# A nanobody interface on ribosome hibernation protein YfiA

## The starting interface

The starting design was a nanobody (VHH) set against the helices, strands and adjoining loops of YfiA, a ribosome hibernation protein from Vibrio. All structures and binding outcomes described here were computed, not measured.

Target sequence: MKLNITGKNIEITSAIRNHIESKFKKLEKWQTDIISCQTTFSEEPGKQMKFEAVIKVPKGQLIASAIHEDLYAAINEVEQKLERQLNKLQHKPDARRAEKPEVVEEE

Starting design: QVQLVESGGGLVQAEGSLRLSCLVSGDTSSAIYMGWYRQAPGKQREFVARITAGGTIDYADSVRGRFTISKDNSKKTLYLQMGSLQPEDTAVYYCRLLGLYQYWGQGTQVTVSS

The two are predicted to dock like this:
């Protein structure tokens, strides 16, 4: 997966790069659908850290962001949000499945 | 895990000088920068100075030209040399390390008498 990592007014370290790359390896499950992934982190007011990711896919793009006092937690939340969005792209949202599971069995 | 321990605070006369130290222990491999913050009574904690892993230094406008941040990697210590101290510099001074996590020391009191 093509993963770009940028710090806004903050120099990225190899340890932070390695952590983002390691966490985002979970997205390789959808690698054939992912064209590119751009990530950005910045310090926000109140000693908070913001992490944002934009994934380009054939039908458009997916965006997730999180703010936490720890960049570690922000990265984890964004990765989890992206997993949920990627899962949603592979599975039709279906009101019948959510309410009446007559067709929820994997057909 | 990272621990930060500040020292060097105290009571000093206006126009005087102090040197603060911050002893760092633990794994600092993710550190983006280290820095100093301060909190006066009844005020929010404010930025004073920082030094990045690459050596870039930034100061708050209120201390630029009077304070100098530095680090000694062999002693794992961050310093803040404070000169031309004024009563408005009175605060608790905190050492901060920012990386995948953020860490704060317990603080050291600096009191500048007029």
């Amino acid at each position: 997966m093509k993963l770009n990592i940028t710090g806004k007014n903050i120099e990225i370290t190899s340890a932070i790069r390695n952590h983002i790359e390691s966490k985002f390896k979970k997205l390789e499950k959808w690698q054939t659908d992912i064209i590119s992934c751009q990530t950005t982190f910045s310090e926000e007011p109140g000693k908070q850290m913001k992490f944002e990711a934009v994934i380009k896919v054939p039908k458009g793009q997916l965006i997730a962001s999180a703010i936490h006092e720890d960049l570690y937690a922000a990265i984890n939340e964004v990765e989890q949000k992206l997993e949920r969005q990627l899962n949603k792209l592979q599975h039709k949202p279906d009101a019948r499945r959510a309410e009446k599971p007559e067709v929820v069995e994997e057909e | 895990q990272v621990q930060l321990v500040e020292s060097g605070g105290g009571l000093v006369q206006a126009e005087g000088s102090l040197r603060l130290s911050c002893l760092v222990s633990g794994d600092t491999s993710s550190a983006i920068y280290m820095g100093w913050y301060r909190q006066a009574p009844g005020k929010q904690r404010e930025f004073v100075a920082r030094i990045t892993a690459g050596g870039t230094i930034d100061y708050a406008d209120s201390v630029r030209g009077r304070f100098t941040i530095s680090k000694d990697n062999s002693k794992k210590t961050l310093y803040l040399q404070m000169g031309s101290l004024q009563p408005e510099d009175t605060a608790v001074y905190y050492c901060r390390l920012l990386g995948l996590y953020q860490y704060w020391g317990q603080g050291t009191q600096v009191t500048v008498s007029s």

Numbering is sequential along each chain and follows no antibody scheme. In the binder's CDR1, I32 rested on the target's I10, I16 and F41, and Y33 hydrogen-bonded to its E43. From CDR2, T52 and G54 hydrogen-bonded to the target's E11. CDR3 ran from the target's E43 and M49 across to its helices, while the framework residues Y37, R45 and W104 met the target's K47.

## CDR3 and its neighboring loops

Step 1 changed R to G at position 50 and L to M at position 100. The binder's R50 had only grazed the target's N9 and E43, whereas L100 lay against the target's I16, H19 and Y72 and formed backbone hydrogen bonds with L71 and Y72. The pair was predicted to be very harmful. No reliable binding mode emerged, and either change could have been responsible.

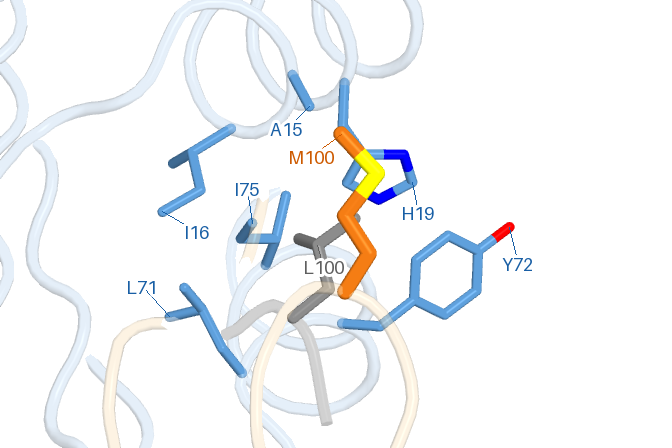
L to M at position 100 near the target's I16, H19, L71 and Y72, with the old side chain gray, the new one orange and target residues blue. Dashes in these pictures mark polar contacts in a single prediction; the text follows the consensus of the predictions, so the two can differ.

Step 2 changed only L to R at position 100, the residue seated on the target's I16, H19 and Y72. This was computed to be strongly unfavorable, and the complex could not be modelled with confidence. A long, charged side chain probably suited this largely nonpolar site poorly.

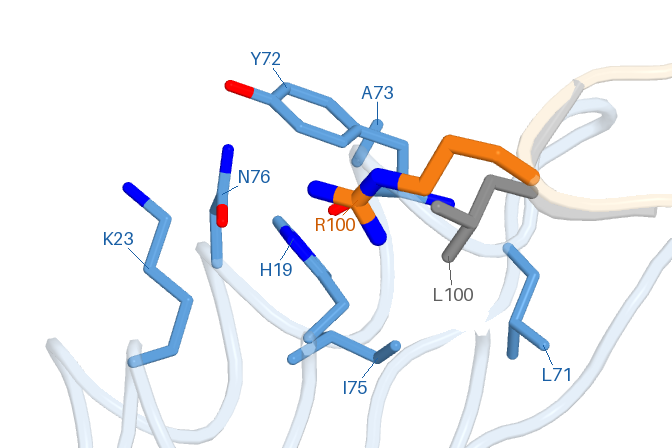
L to R at position 100, overlaid on the earlier design's pose, near the target's H19, L71, Y72 and I75.

Step 3 changed S to Q at position 30 and I to L at position 32. S30 had brushed the target's T13, A15 and I16, and I32 had rested on its I10, I16 and F41. Together the changes were predicted to be helpful, giving a new best design so far. L32 kept the same partners, and Q30 lightly touched A15 and I16. Elsewhere, the binder's Y33 settled against the target's E43 and R50 hydrogen-bonded to the target's N9 backbone, while G54 lost its bond to E11. CDR1 may have seated better, though neither change could be credited separately.

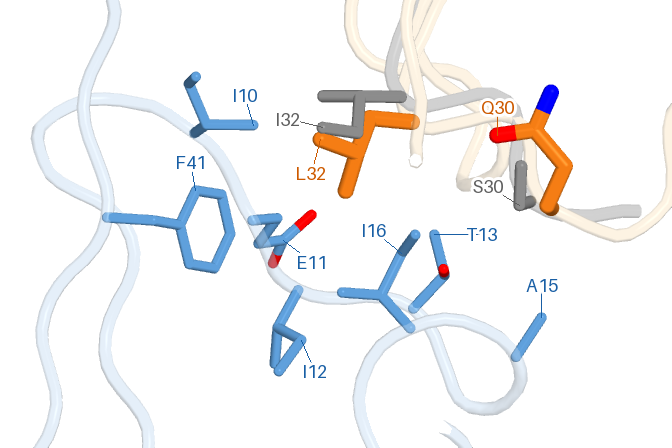
S to Q at position 30 and I to L at position 32, with the target's I10, T13, A15, I16 and F41.

Step 4 changed L to F at position 98, which had leaned on the target's M49. The change was computed to be highly unfavorable and left no dependable pose. The rigid ring may have been too bulky for the space beside M49.

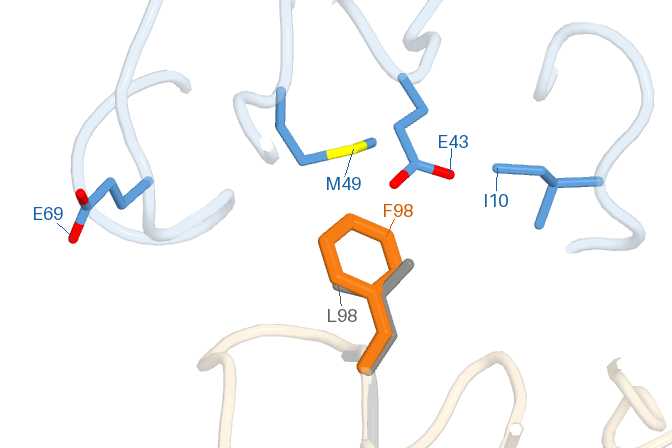
L to F at position 98, with the target's E43, M49 and E69.

Step 5 combined S to T at position 29, which had skimmed the target's A15, with R to Y at position 96, which had formed a salt bridge with the target's E43. The combination was predicted to be very harmful, with no confident placement of the binder. Losing the charge pair was the likelier cause, although it was not tested alone.

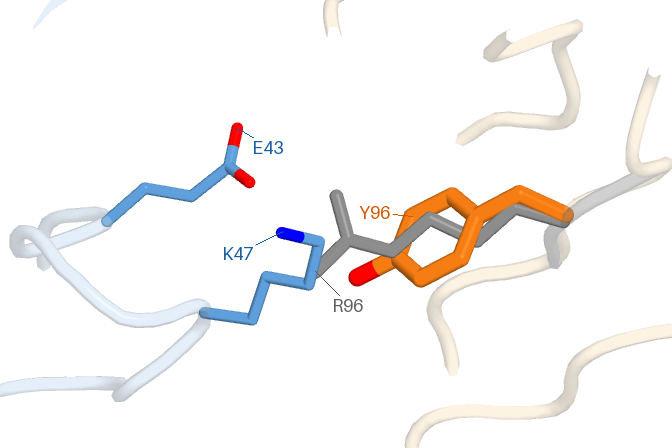
R to Y at position 96, overlaid on the earlier design's pose, with the target's E43 and K47.

Step 6 changed G to N at position 99 and Y to V at position 101. G99 had been in faint contact with the target's I16 and L71, and Y101 had lain on its D70 and Y72. The outcome was computed to be strongly unfavorable, and the pose became uncertain. Asparagine may have crowded the loop, or valine may have covered too little of the ring's former surface.

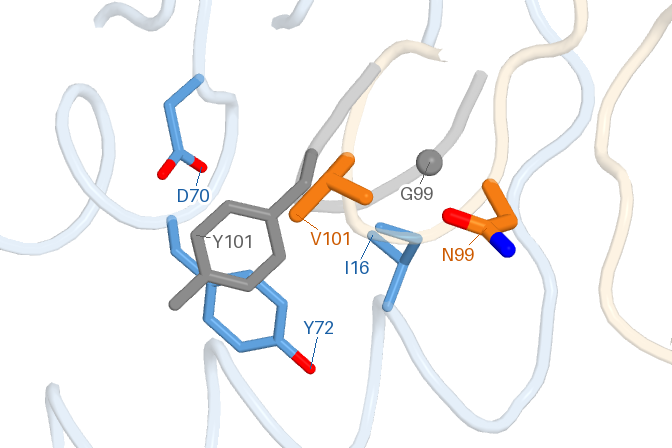
G to N at position 99 and Y to V at position 101, with the target's I16, D70 and Y72.

Step 7 returned to the residue against the target's M49, changing L to M at position 98. This was predicted to be harmful, though less so than phenylalanine. M98 still touched M49, and the binder's R96 gained a hydrogen bond to the target's K47 backbone. The contacts did not explain the decline, but leucine's compact, branched shape may have fitted better than either replacement.

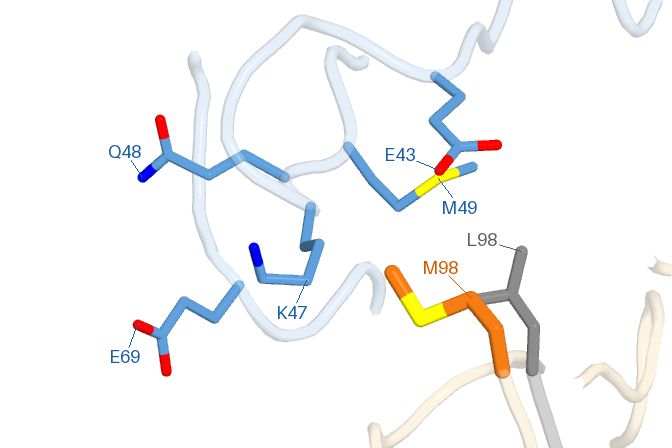
L to M at position 98, with the target's E43, K47, M49 and E69.

## The loop from N9 to T13 and other contacts

Step 8 changed A to L at position 31, which had just reached the target's T13, and T to R at position 56, which had no lasting target contact. The pair was computed to be favorable, and both changes joined the best design so far. The L31 backbone now hydrogen-bonded to T13, and R56 bonded to the target's N9 backbone. These links probably secured the target's loop, an exposed stretch that a long polar side chain could reach. They apparently outweighed a new like-charge approach between the binder's R45 and the target's K47, though the share of each change was unknown.

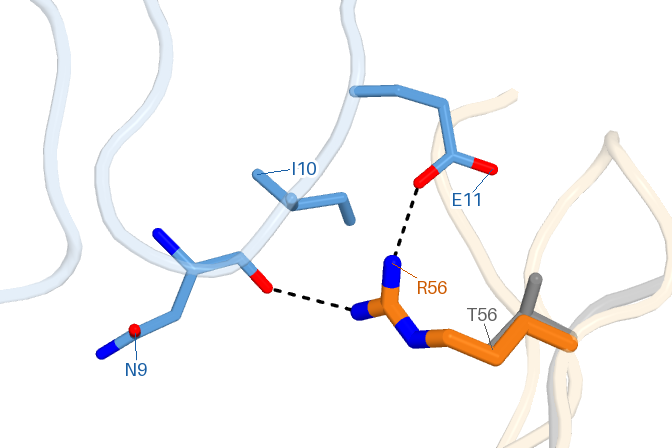
T to R at position 56, with the target's N9, I10 and E11.

Step 9 changed S to R at position 29, at the fringe of the target's A15, and Y to R at position 101, on its D70 and Y72. This was predicted to be severely harmful, and no trustworthy pose remained. Any attraction between arginine and D70 may have failed to make up for the lost ring, but position 29 could also have contributed.

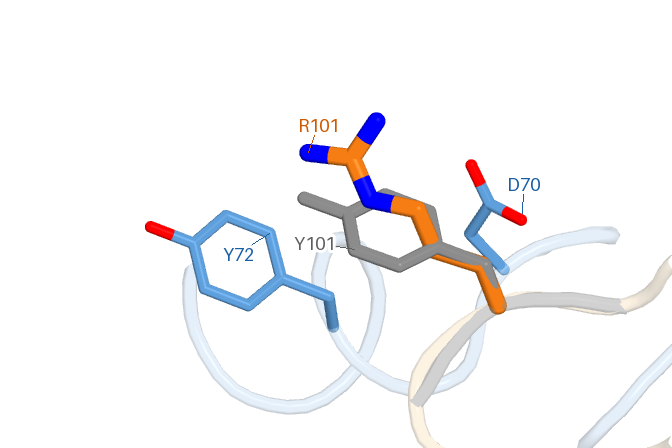
Y to R at position 101, with the target's D70 and Y72.

Step 10 paired S to L at position 29, still marginal to the target's A15, with R to M at position 50. By then R50 hydrogen-bonded to the target's N9 backbone and formed a salt bridge with its E43. The changes were computed to be highly unfavorable, leaving the binder's position unresolved. Methionine could reproduce neither polar interaction, which made it the more plausible cause.

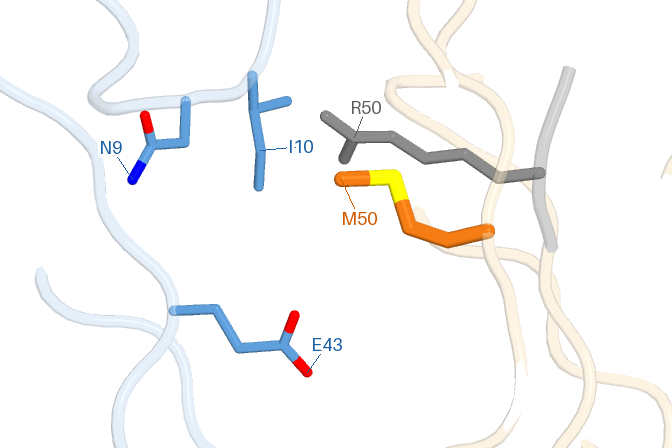
R to M at position 50, with the target's N9, I10 and E43.

Step 11 changed R to G at position 56, which had bonded to the target's N9 backbone, and L to I at position 100, which had sat on its I16, H19 and Y72. The prediction was that the pair was very harmful, with no well-defined complex. Glycine removed a hydrogen-bonding side chain, while isoleucine's branch next to the backbone may have disturbed the bonds to the target's L71 and Y72.

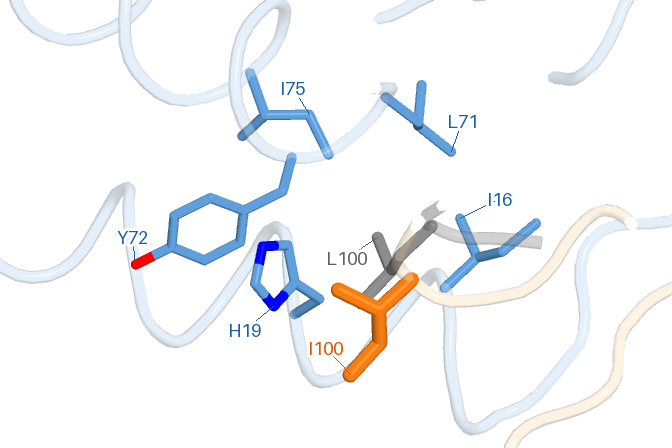
L to I at position 100, with the target's I16, H19, L71 and Y72.

Step 12 changed L to I at position 31 and L to Y at position 32. L31 had bonded through its backbone to the target's T13, and L32 had nestled among its I10, I16 and F41. This was computed to be strongly unfavorable and yielded no credible pose. Tyrosine was possibly too large and polar for that patch, although isoleucine might also have shifted the CDR1 backbone.

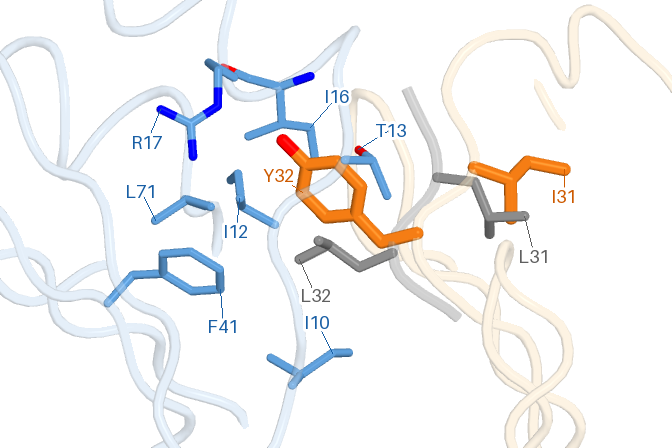
L to I at position 31 and L to Y at position 32, overlaid on the earlier design's pose, with the target's I10, T13, I16 and F41.

Step 13 changed G to P at position 54, which no longer made a stable target contact. The change was predicted to be helpful and was carried into the best design so far. P54 and the binder's T52 both pressed against the target's E11. The binder's Y37 regained contact with the target's K47, and R45 no longer brought its like charge close to that lysine. Proline probably stiffened CDR2 while offering a nonpolar surface to the carbon chain of E11.

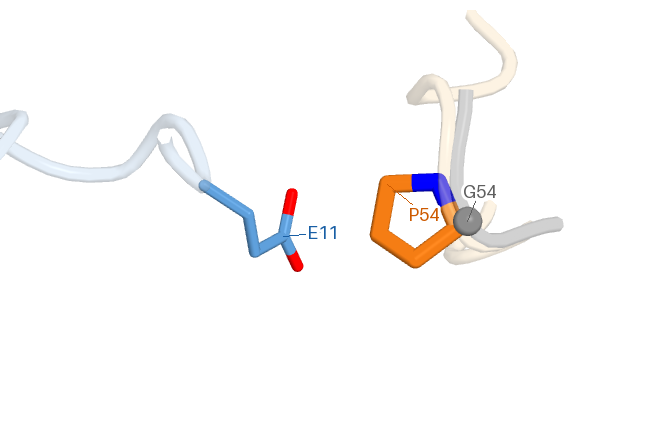
G to P at position 54, with the target's E11.

## Around the target's I16 and Y72

Step 14 changed Q to Y at position 30 and L to F at position 100. Q30 had grazed the target's A15 and I16, while L100 had contacted its I16, H19, L71 and Y72. The two rings together were computed to be highly unfavorable. Y30 lay more fully on A15 and I16, and F100 kept the backbone bonds but traded packing on L71 for I75. The binder's T52 also stopped packing against the target's E11. The added bulk may have displaced the binder, so more contact did not mean stronger predicted binding.

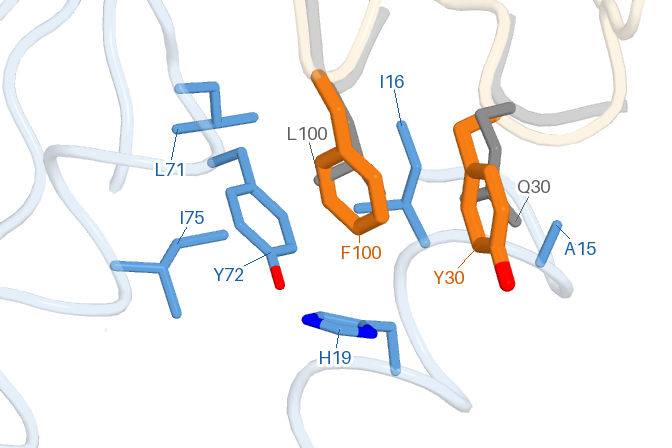
Q to Y at position 30 and L to F at position 100, with the target's A15, I16, H19, L71, Y72 and I75.

Step 15 changed Q to G at position 30, at the edge of the target's A15 and I16. It was predicted to be harmful. G30 touched the same residues lightly, but the binder's T52 lost its packing on the target's E11. The local contacts offered little explanation, though glycine may have loosened CDR1.

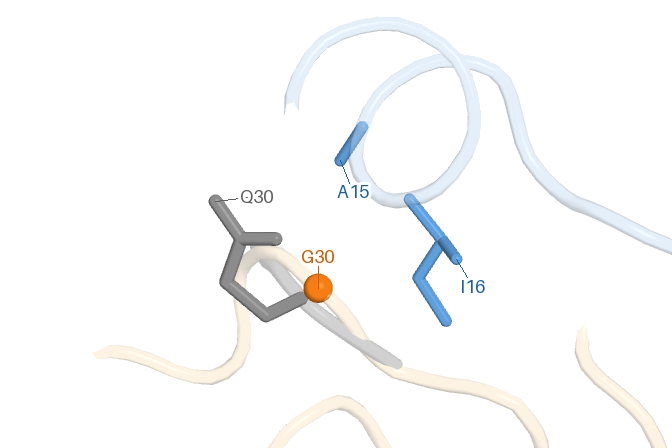
Q to G at position 30, with the target's A15 and I16.

Step 16 changed Y to L at position 33, which had packed against and hydrogen-bonded to the target's E43, and Y to F at position 101, which had covered its D70 and Y72. The computed effect was strongly unfavorable, with no secure pose. Since F101 retained a ring while L33 lost both the ring and the hydrogen-bonding hydroxyl, position 33 was the stronger suspect.

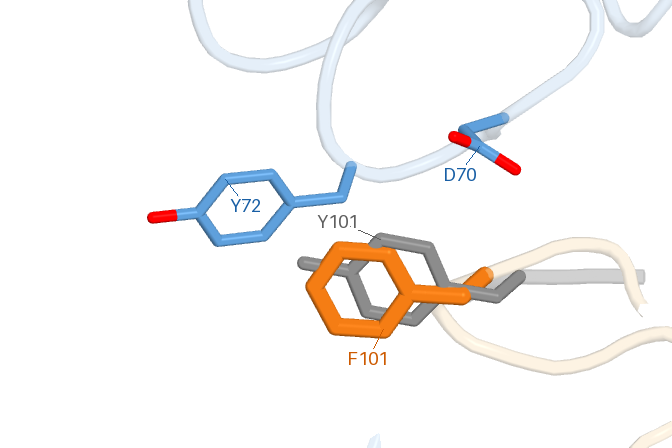
Y to F at position 101, with the target's D70 and Y72.

Step 17 changed L to V at position 100, which had rested on the target's I16, H19, L71 and Y72. Even this conservative change was predicted to be very harmful, and no reliable pose was found. Valine was probably too short. Together with the other variants here, this suggested that the site required leucine's shape as well as its nonpolar character.

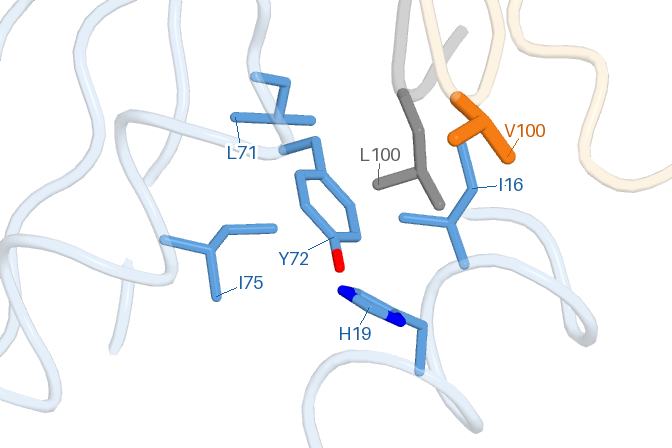
L to V at position 100, overlaid on the earlier design's pose, with the target's I16, H19, L71 and Y72.

Step 18 changed L to V at position 32, among the target's I10, I16 and F41. This was computed to be highly unfavorable. V32 touched I10, T13 and I16 but no longer reached F41. The binder's L31, R56 and Y37 lost their links to the target's T13, N9 and K47, respectively. The binder's Q102 gained packing on the target's E69, but R45 again neared K47. An underfilled patch had probably let the binder shift.

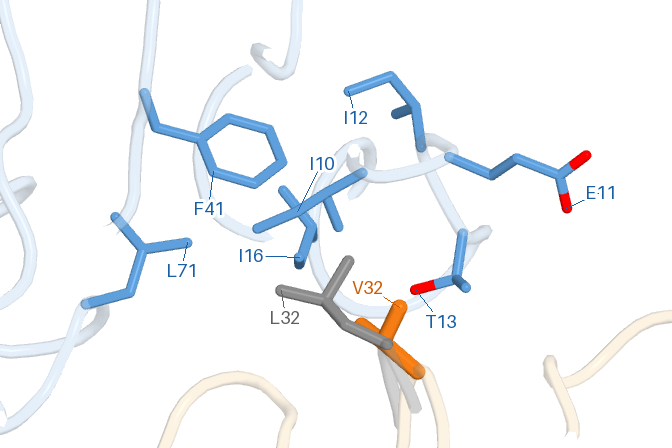
L to V at position 32, with the target's I10, T13, I16 and F41.

## What the target wants from a binder

The best design overall came from step 13 and was predicted to bind far better than the start, with a confidently modelled interface. It carried Q30, L31, L32, P54 and R56.

Final design: QVQLVESGGGLVQAEGSLRLSCLVSGDTSQLLYMGWYRQAPGKQREFVARITAPGRIDYADSVRGRFTISKDNSKKTLYLQMGSLQPEDTAVYYCRLLGLYQYWGQGTQVTVSS

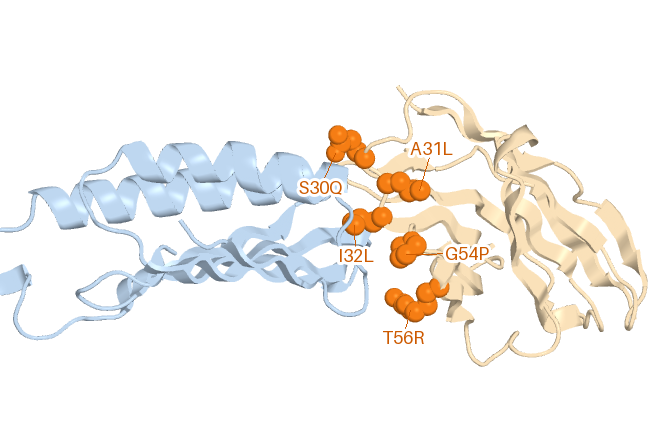
The whole final complex, with the target pale blue, the binder pale orange and side chains that differ from the start as orange spheres.

The predictions favored closely fitted leucines at three binder positions: 100 against the target's I16, H19, L71 and Y72, 32 against I10, I16 and F41, and 98 against M49. Around these, they favored hydrogen-bonding and positively charged side chains, with the binder's Y33, R50 and R96 at the target's E43, and R56 at its N9 and E11. They also favored keeping the binder's Y101 on the target's D70 and Y72. Support for these polar and aromatic residues, and for L31, came from paired changes and was less certain. Single changes supported proline at position 54, beside the target's E11, and glutamine over glycine at position 30.

The predictions disfavored shortening the leucines at positions 32 and 100, placing a charge at 100, and putting phenylalanine or methionine at 98. Designs that added rings at 32 or 100, or removed a polar partner of the target's E43, also fared poorly in the models.